Biochemist: This site on the ribonuclease P protein component mixes arginines and lysines with hydrophobic side chains and an exposed strand edge. How does a minibinder accommodate all three?

The target sequence: MLRAENRLTRQEGFATTLRKGSKSGNNVLVVSVLPVSDDRPTRAGIIVGKRQVPRSSARNRIKRRLRPLVQSRLSPLPRGSTVVVRALGGADNVSSEELGRNLDRLLALALKKSRRPRAVEAPVNHE

The starting binder, 94 residues long: GAEEFEREFLEALERYRDEDPEVRRLYRLLRSSPRLRRIARRFFEGFEDFVNGEFADAFEVFGVDPNDPEDVRAFDAMVAVALAAGYDVDNFAQ

Co-folded model of the target and the binder:
């Protein structure tokens, strides 16, 4: 279970992180990372779509496995960052080790995207 | 698809409107504003692509004016309702 200081709430961050965050994903996970200059601890939330994972037992199992993996990966992120981790239908079919590897890769890619100058890295428009 | 998501969204909107002032505000705006209803229709079609990161500029896709704080506030409330409707959310507080 994520510690209270490392949790997002509906009032403090899910929508903003999904809207403004840099994203990276595959068929197992999608991560959104919004780095900010802030003196708060890094915060995270986990979402599992009912359409992608219809059975509640599977969604609960995914969340239980992801919580410690996410918790252990917050400290390397910039202080004050917010992170949303979305699990997809493939997440229940991979080992916790593979979930961790996906999370490592996707966090690094999302964070790298967030630090690049927008004019150089704009995916749809050139300036 | 989008019709089922819309139905679940509207049910969540009704459920949370008395518990969350931002959801109550969204509920009222969707009843009174054709502009917000057009944004909501695009939202129902595109929310999954949005959470997948498919859009370079989500506000352009959905027709949200980034310079209108009321549009932005309404959009953020729509995301909150969508998460309540269709997702298990770890630490989704209320």
């Amino acid at each position: 279970m994520l510690r209270a200081e490392n949790r997002l709430t509906r009032q403090e961050g899910f929508a903003t992180t999904l809207r403004k965050g840099s994203k990276s994903g595959n068929n197992v996970l999608v991560v959104s990372v919004l780095p900010v200059s802030d003196d708060r601890p890094t915060r995270a939330g986990i979402i599992v779509g009912k359409r992608q994972v219809p059975r509640s037992s599977a969604r609960n199992r995914i969340k239980r496995r992801l919580r410690p993996l996410v918790q252990s990966r917050l400290s390397p992120l910039p202080r004050g960052s917010t992170v949303v981790v979305r699990a997809l239908g493939g997440a229940d079919n991979v080992s916790s080790e593979e979930l961790g590897r996906n999370l490592d890769r996707l966090l690094a890619l999302a964070l790298k995207k967030s630090r690049r100058p927008r004019a150089v890295e704009a995916p749809v428009n050139h300036e | 698809g989008a019709e089922e998501f819309e139905r679940e969204f509207l049910e969540a909107l009704e459920r949370y409107r008395d518990e969350d002032p931002e959801v109550r505000r969204l509920y009222r705006l969707l009843r009174s504003s054709p502009r917000l209803r057009r944004i909501a229709r695009r939202f129902f079609e595109g929310f999954e692509d949005f959470v997948n990161g498919e859009f370079a500029d989500a506000f352009e896709v959905f027709g949200v004016d980034p310079n209108d704080p009321e549009d932005v506030r309404a959009f953020d409330a729509m995301v909150a309702v969508a998460l309540a409707a269709g997702y298990d959310v770890d630490n989704f507080a209320q």

Structural biologist: The structures here are modeled, so read every effect on binding as a prediction rather than a measurement.

Biochemist: What happens with A85D/G86A, in the binder's fifth helix?

Structural biologist: A85 grazes target K50, and G86 hydrogen-bonds with it, backbone to backbone. This candidate ranks worse than the start. A86 keeps that bond and D85 gains a backbone hydrogen bond to K50, so the contacts don't explain the decline.

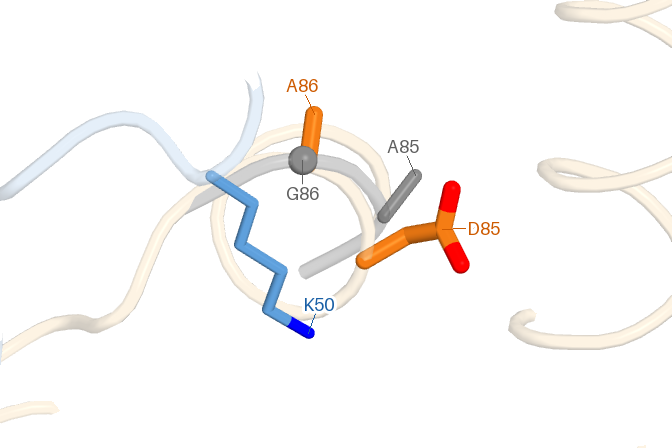
A85D/G86A near target K50, with old side chains gray, new ones orange and target residues blue. Here and below, any dashes link polar atoms that lie close in one sampled model; the discussion ignores those that don't recur across predictions.

Biochemist: And F50G/Q94Y?

Structural biologist: F50, in the third helix, rests against target L18 and R19; Q94 has no stable contact. The pair ranks far worse, and no reliable binding arrangement emerges. Glycine may remove packing and loosen the helix, though neither change is isolated.

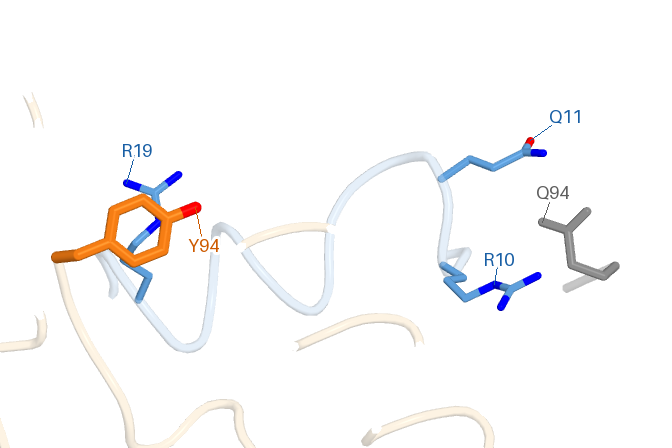
Q94Y overlaid on the earlier design's pose, with target R10, Q11 and R19.

Biochemist: What about D90N, in the binder's strand?

Structural biologist: D90 pairs backbones with target I46, forms a salt bridge with target R67, and lies against both. The amide version is predicted to bind more weakly. An ordinary hydrogen bond replaces the salt bridge while the rest persists, suggesting that the charge matters.

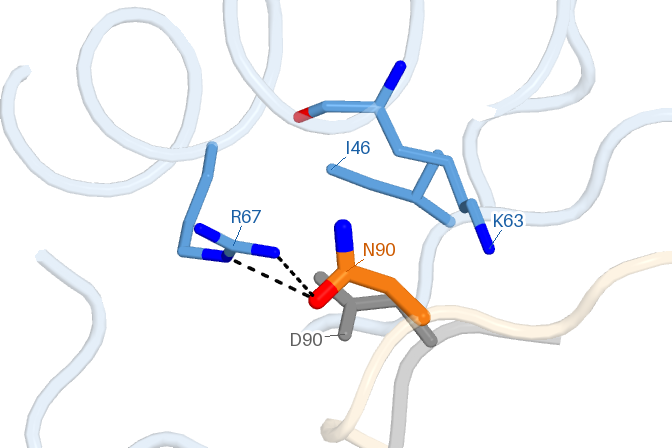
D90N with target I46, K63 and R67.

Biochemist: How does V51L fare?

Structural biologist: V51, in the third helix, touches target R86. With leucine, the binder is predicted to bind more tightly and becomes the current lead. L51 also reaches target L18, so its extra length probably improves hydrophobic packing.

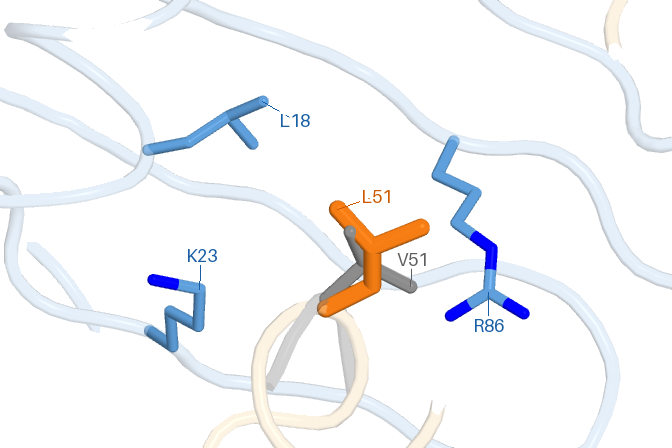
V51L with target L18, K23 and R86.

Biochemist: Suppose D20E/F75V is added?

Structural biologist: D20, in a loop, makes a salt bridge with target R10, and F75, in the fifth helix, leans on target R19. The candidate ranks worse than the current lead. Neither replacement holds a contact, and either change could be responsible.

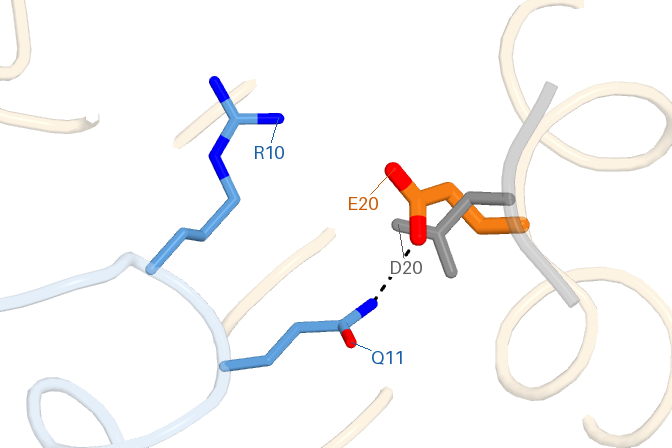
D20E with target R10 and Q11.

Biochemist: What does D88Y do to the strand?

Structural biologist: D88 pairs backbones with target V48 and forms salt bridges with target R59 and K63. This candidate is predicted to bind more weakly. Tyrosine preserves the backbone bond and packing but loses the salt bridges, the likely cost. Binder Y87 also loses contact with target V48.

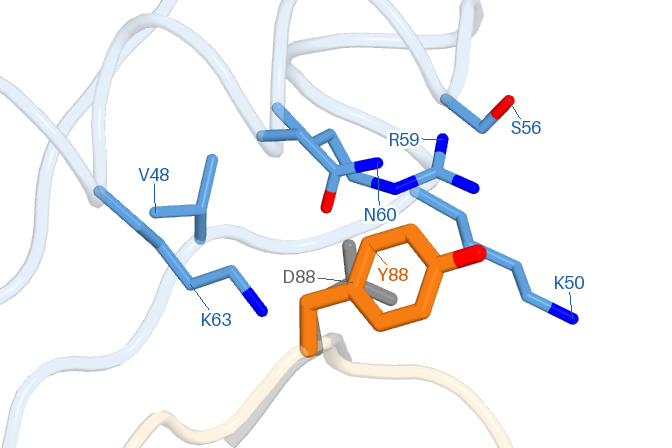
D88Y with target V48, R59 and K63.

Biochemist: And F75W/F92H?

Structural biologist: F75 meets target R19, while F92, in the strand, touches target R10 and F14. The ranking is about the same, so the current lead stays. W75 only brushes R19, as H92 does R10. Binder V72 picks up R19, perhaps offsetting losses that include the D20 salt bridge.

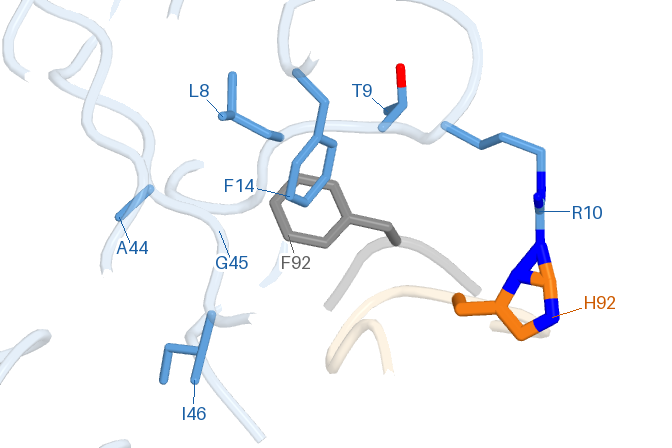
F92H with target R10, F14 and neighbors.

Biochemist: What comes of F50Y/A58P?

Structural biologist: F50 sits against target L18 and R19; A58, in the fourth helix, has no lasting contact. This candidate ranks better, and both changes join V51L in the current lead. Y50 hydrogen-bonds to the backbone of L18 and R19, plausibly anchoring the ring through its hydroxyl. P58 stays off the target but could alter its helix, and other contacts rearrange, so the credit is uncertain.

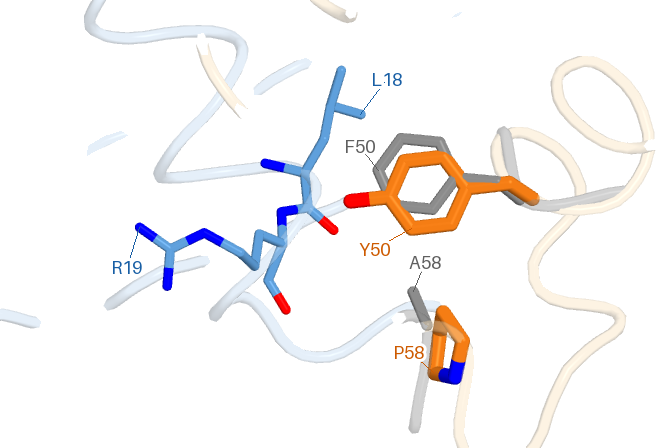
F50Y/A58P with target L18 and R19.

Biochemist: How about D88L/F92M?

Structural biologist: D88 has its salt bridges to target R59 and K63, and F92 now just skims target A44. The result ranks far worse. The binder shifts, taking L88 to target K50 and R51, and M92 to target L2 and I46. As with D88Y, losing the carboxylate is a likely cause, although methionine may contribute.

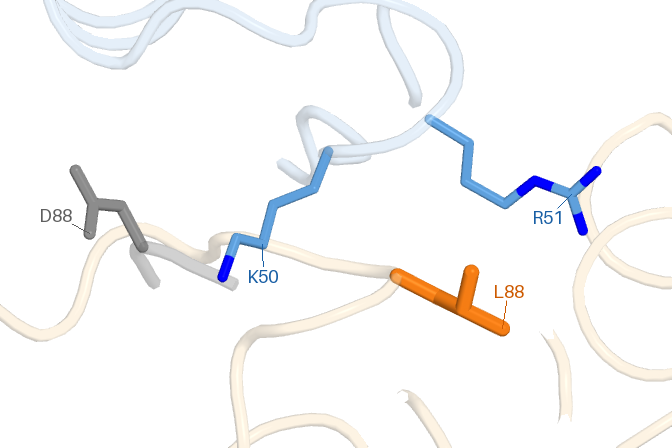
D88L with target K50 and R51, the old binder overlaid on the new pose.

Biochemist: What about D76R, in the fifth helix?

Structural biologist: D76 touches target A15 and forms a salt bridge with target R19. With the charge reversed, the binder is predicted to bind far more weakly. It moves, leaving R76 in glancing contact with target Q11, H126 and E127, while binder E48 loses target Q52 and R86. Repulsion from R19 probably replaces the attraction.

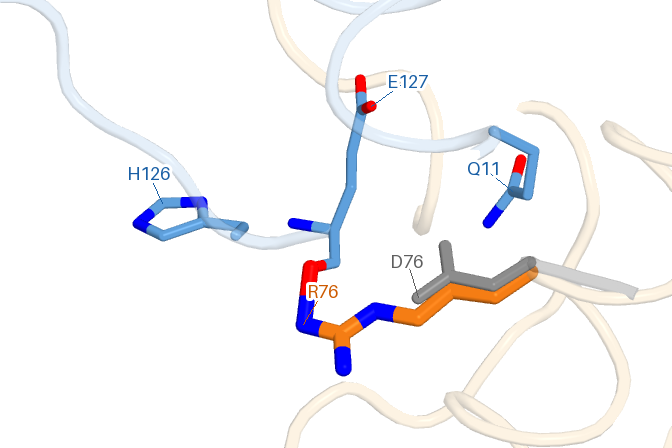
D76R with target Q11, H126 and E127, the old binder overlaid on the new pose.

Biochemist: And F92L alone?

Structural biologist: F92 hardly reaches target A44. Leucine ranks about level and isn't kept. It pairs backbones with A44 and nestles against target A44, I46, R67 and V70, so added contacts need not improve a design.

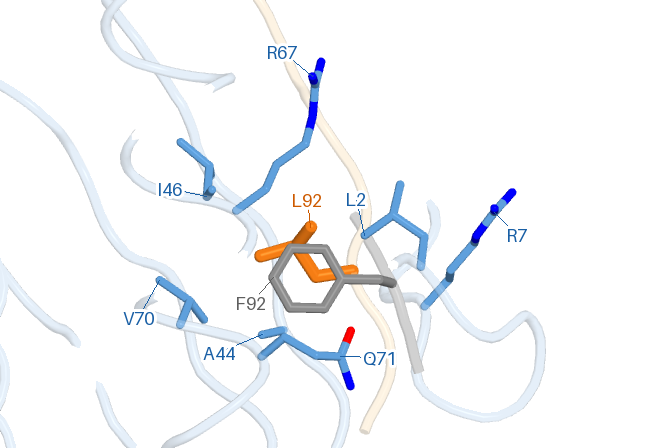
F92L with target A44, I46, R67 and V70.

Biochemist: What happens with A77T?

Structural biologist: A77, in the fifth helix, makes no consistent target contact. The ranking barely moves, and alanine stays. Threonine makes none either, which probably explains the tolerance.

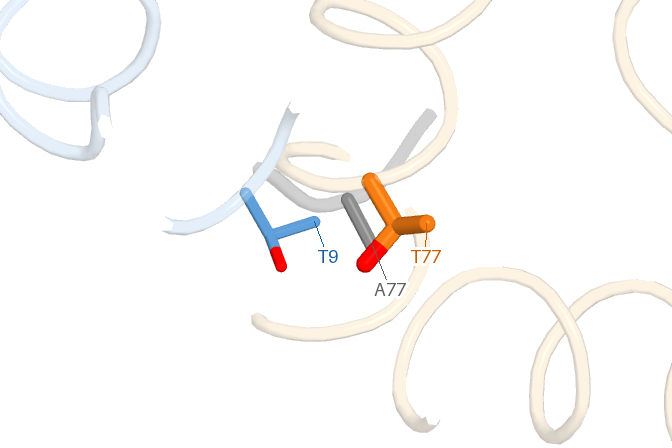
A77T with target T9.

Biochemist: And E22D?

Structural biologist: E22, in the second helix, lies outside the interface. This candidate ranks alongside the current lead without replacing it. D22 keeps the charge and also stays clear; some contacts elsewhere change without evident consequence.

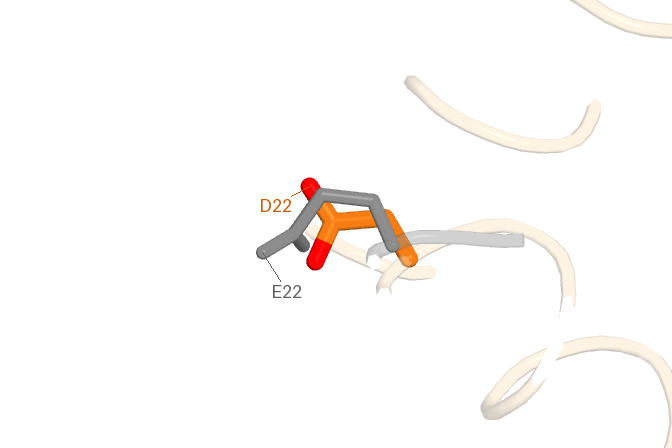
E22D, with no target residue near enough to draw.

Biochemist: How does F59Y/G86A compare?

Structural biologist: F59, in the fourth helix, rests on target R19, and G86 bonds to the backbone of target K50. The ranking is essentially unchanged, and neither change is carried forward. Both contacts survive. That hints that A85D was the liability earlier, though G86A never appears alone.

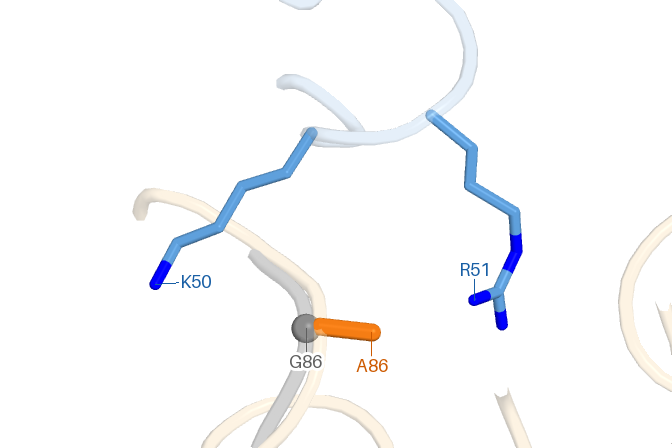
G86A with target K50 and R51.

Biochemist: What about A80V/N91Y?

Structural biologist: A80, in the fifth helix, has no steady partner in the current lead; N91, in the strand, touches target F14. The pair ranks roughly even and is set aside. V80 reaches target R10, and Y91 spans target L8, F14 and R43, but the contacts don't show why this brings no gain.

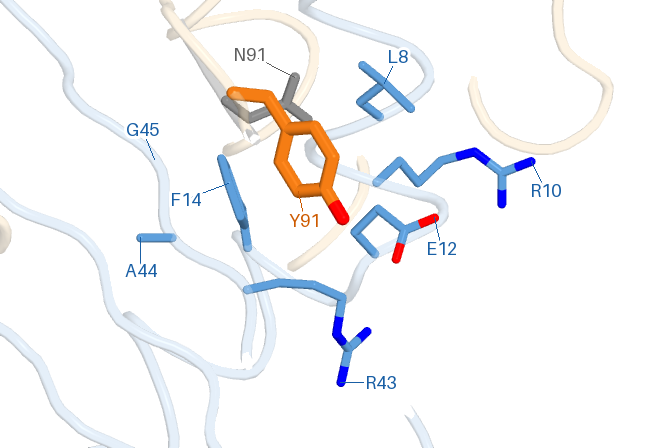
N91Y with target L8, F14 and R43.

Biochemist: And Y16F/Y87W?

Structural biologist: Y16, in the first helix, has no stable target contact, while Y87, in the strand, lies along target I47, V48 and G49. This candidate ranks worse. F16 remains uninvolved and W87 keeps the same partners, but binder Y50 loses its hydrogen bond to target L18. The larger ring might disturb the fit, or Y16F might affect the fold.

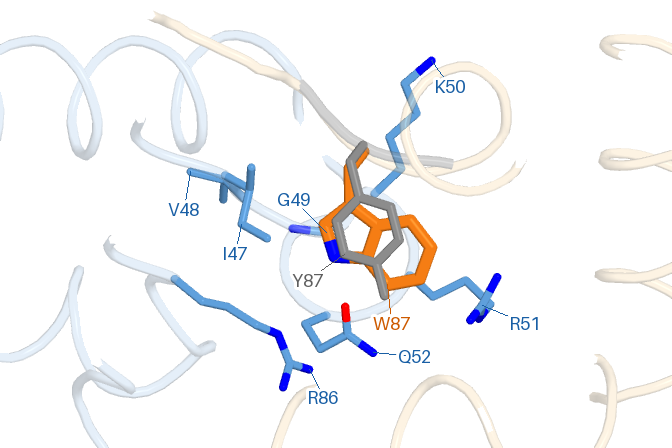
Y87W with target I47, V48 and G49.

Biochemist: Which design comes out best overall?

Structural biologist: The one carrying F50Y/V51L/A58P. It ranks better than the start, and its interface is predicted with confidence.

Its sequence: GAEEFEREFLEALERYRDEDPEVRRLYRLLRSSPRLRRIARRFFEGFEDYLNGEFADPFEVFGVDPNDPEDVRAFDAMVAVALAAGYDVDNFAQ

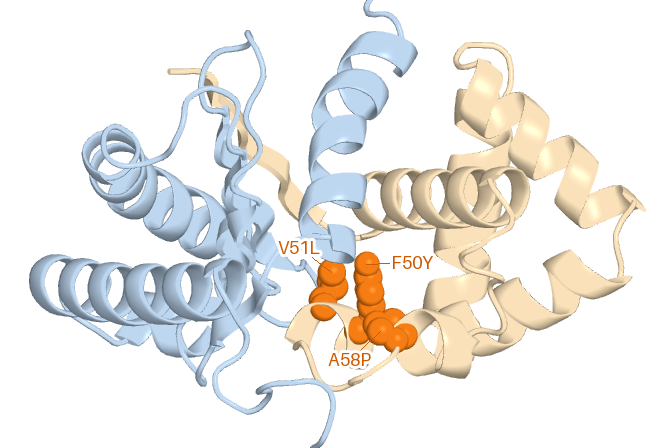
The final complex, with the target pale blue, the binder pale orange and the F50Y/V51L/A58P side chains as orange spheres.

Biochemist: So what does this target want from a binder?

Structural biologist: The predictions favor a strand that pairs with the backbone of target I46 and V48, supported by well-placed carboxylates: D88 facing target R59 and K63, D90 facing target R67, and helical D76 facing target R19. Around target L18, they favor leucine at binder position 51 and probably tyrosine at 50, which arrives together with P58. Binder L83 and V89 supply nonpolar cover for target F14, though neither is varied, and binder Y87 lays its ring along the target strand.

Binder positions 22, 77 and 92 tolerate some variation. The predictions argue against reversing the charge at 76 or neutralizing 88 or 90. Less certainly, because each comes with another change, they also disfavor glycine at 50, valine at 75, aspartate at 85 and tryptophan at 87.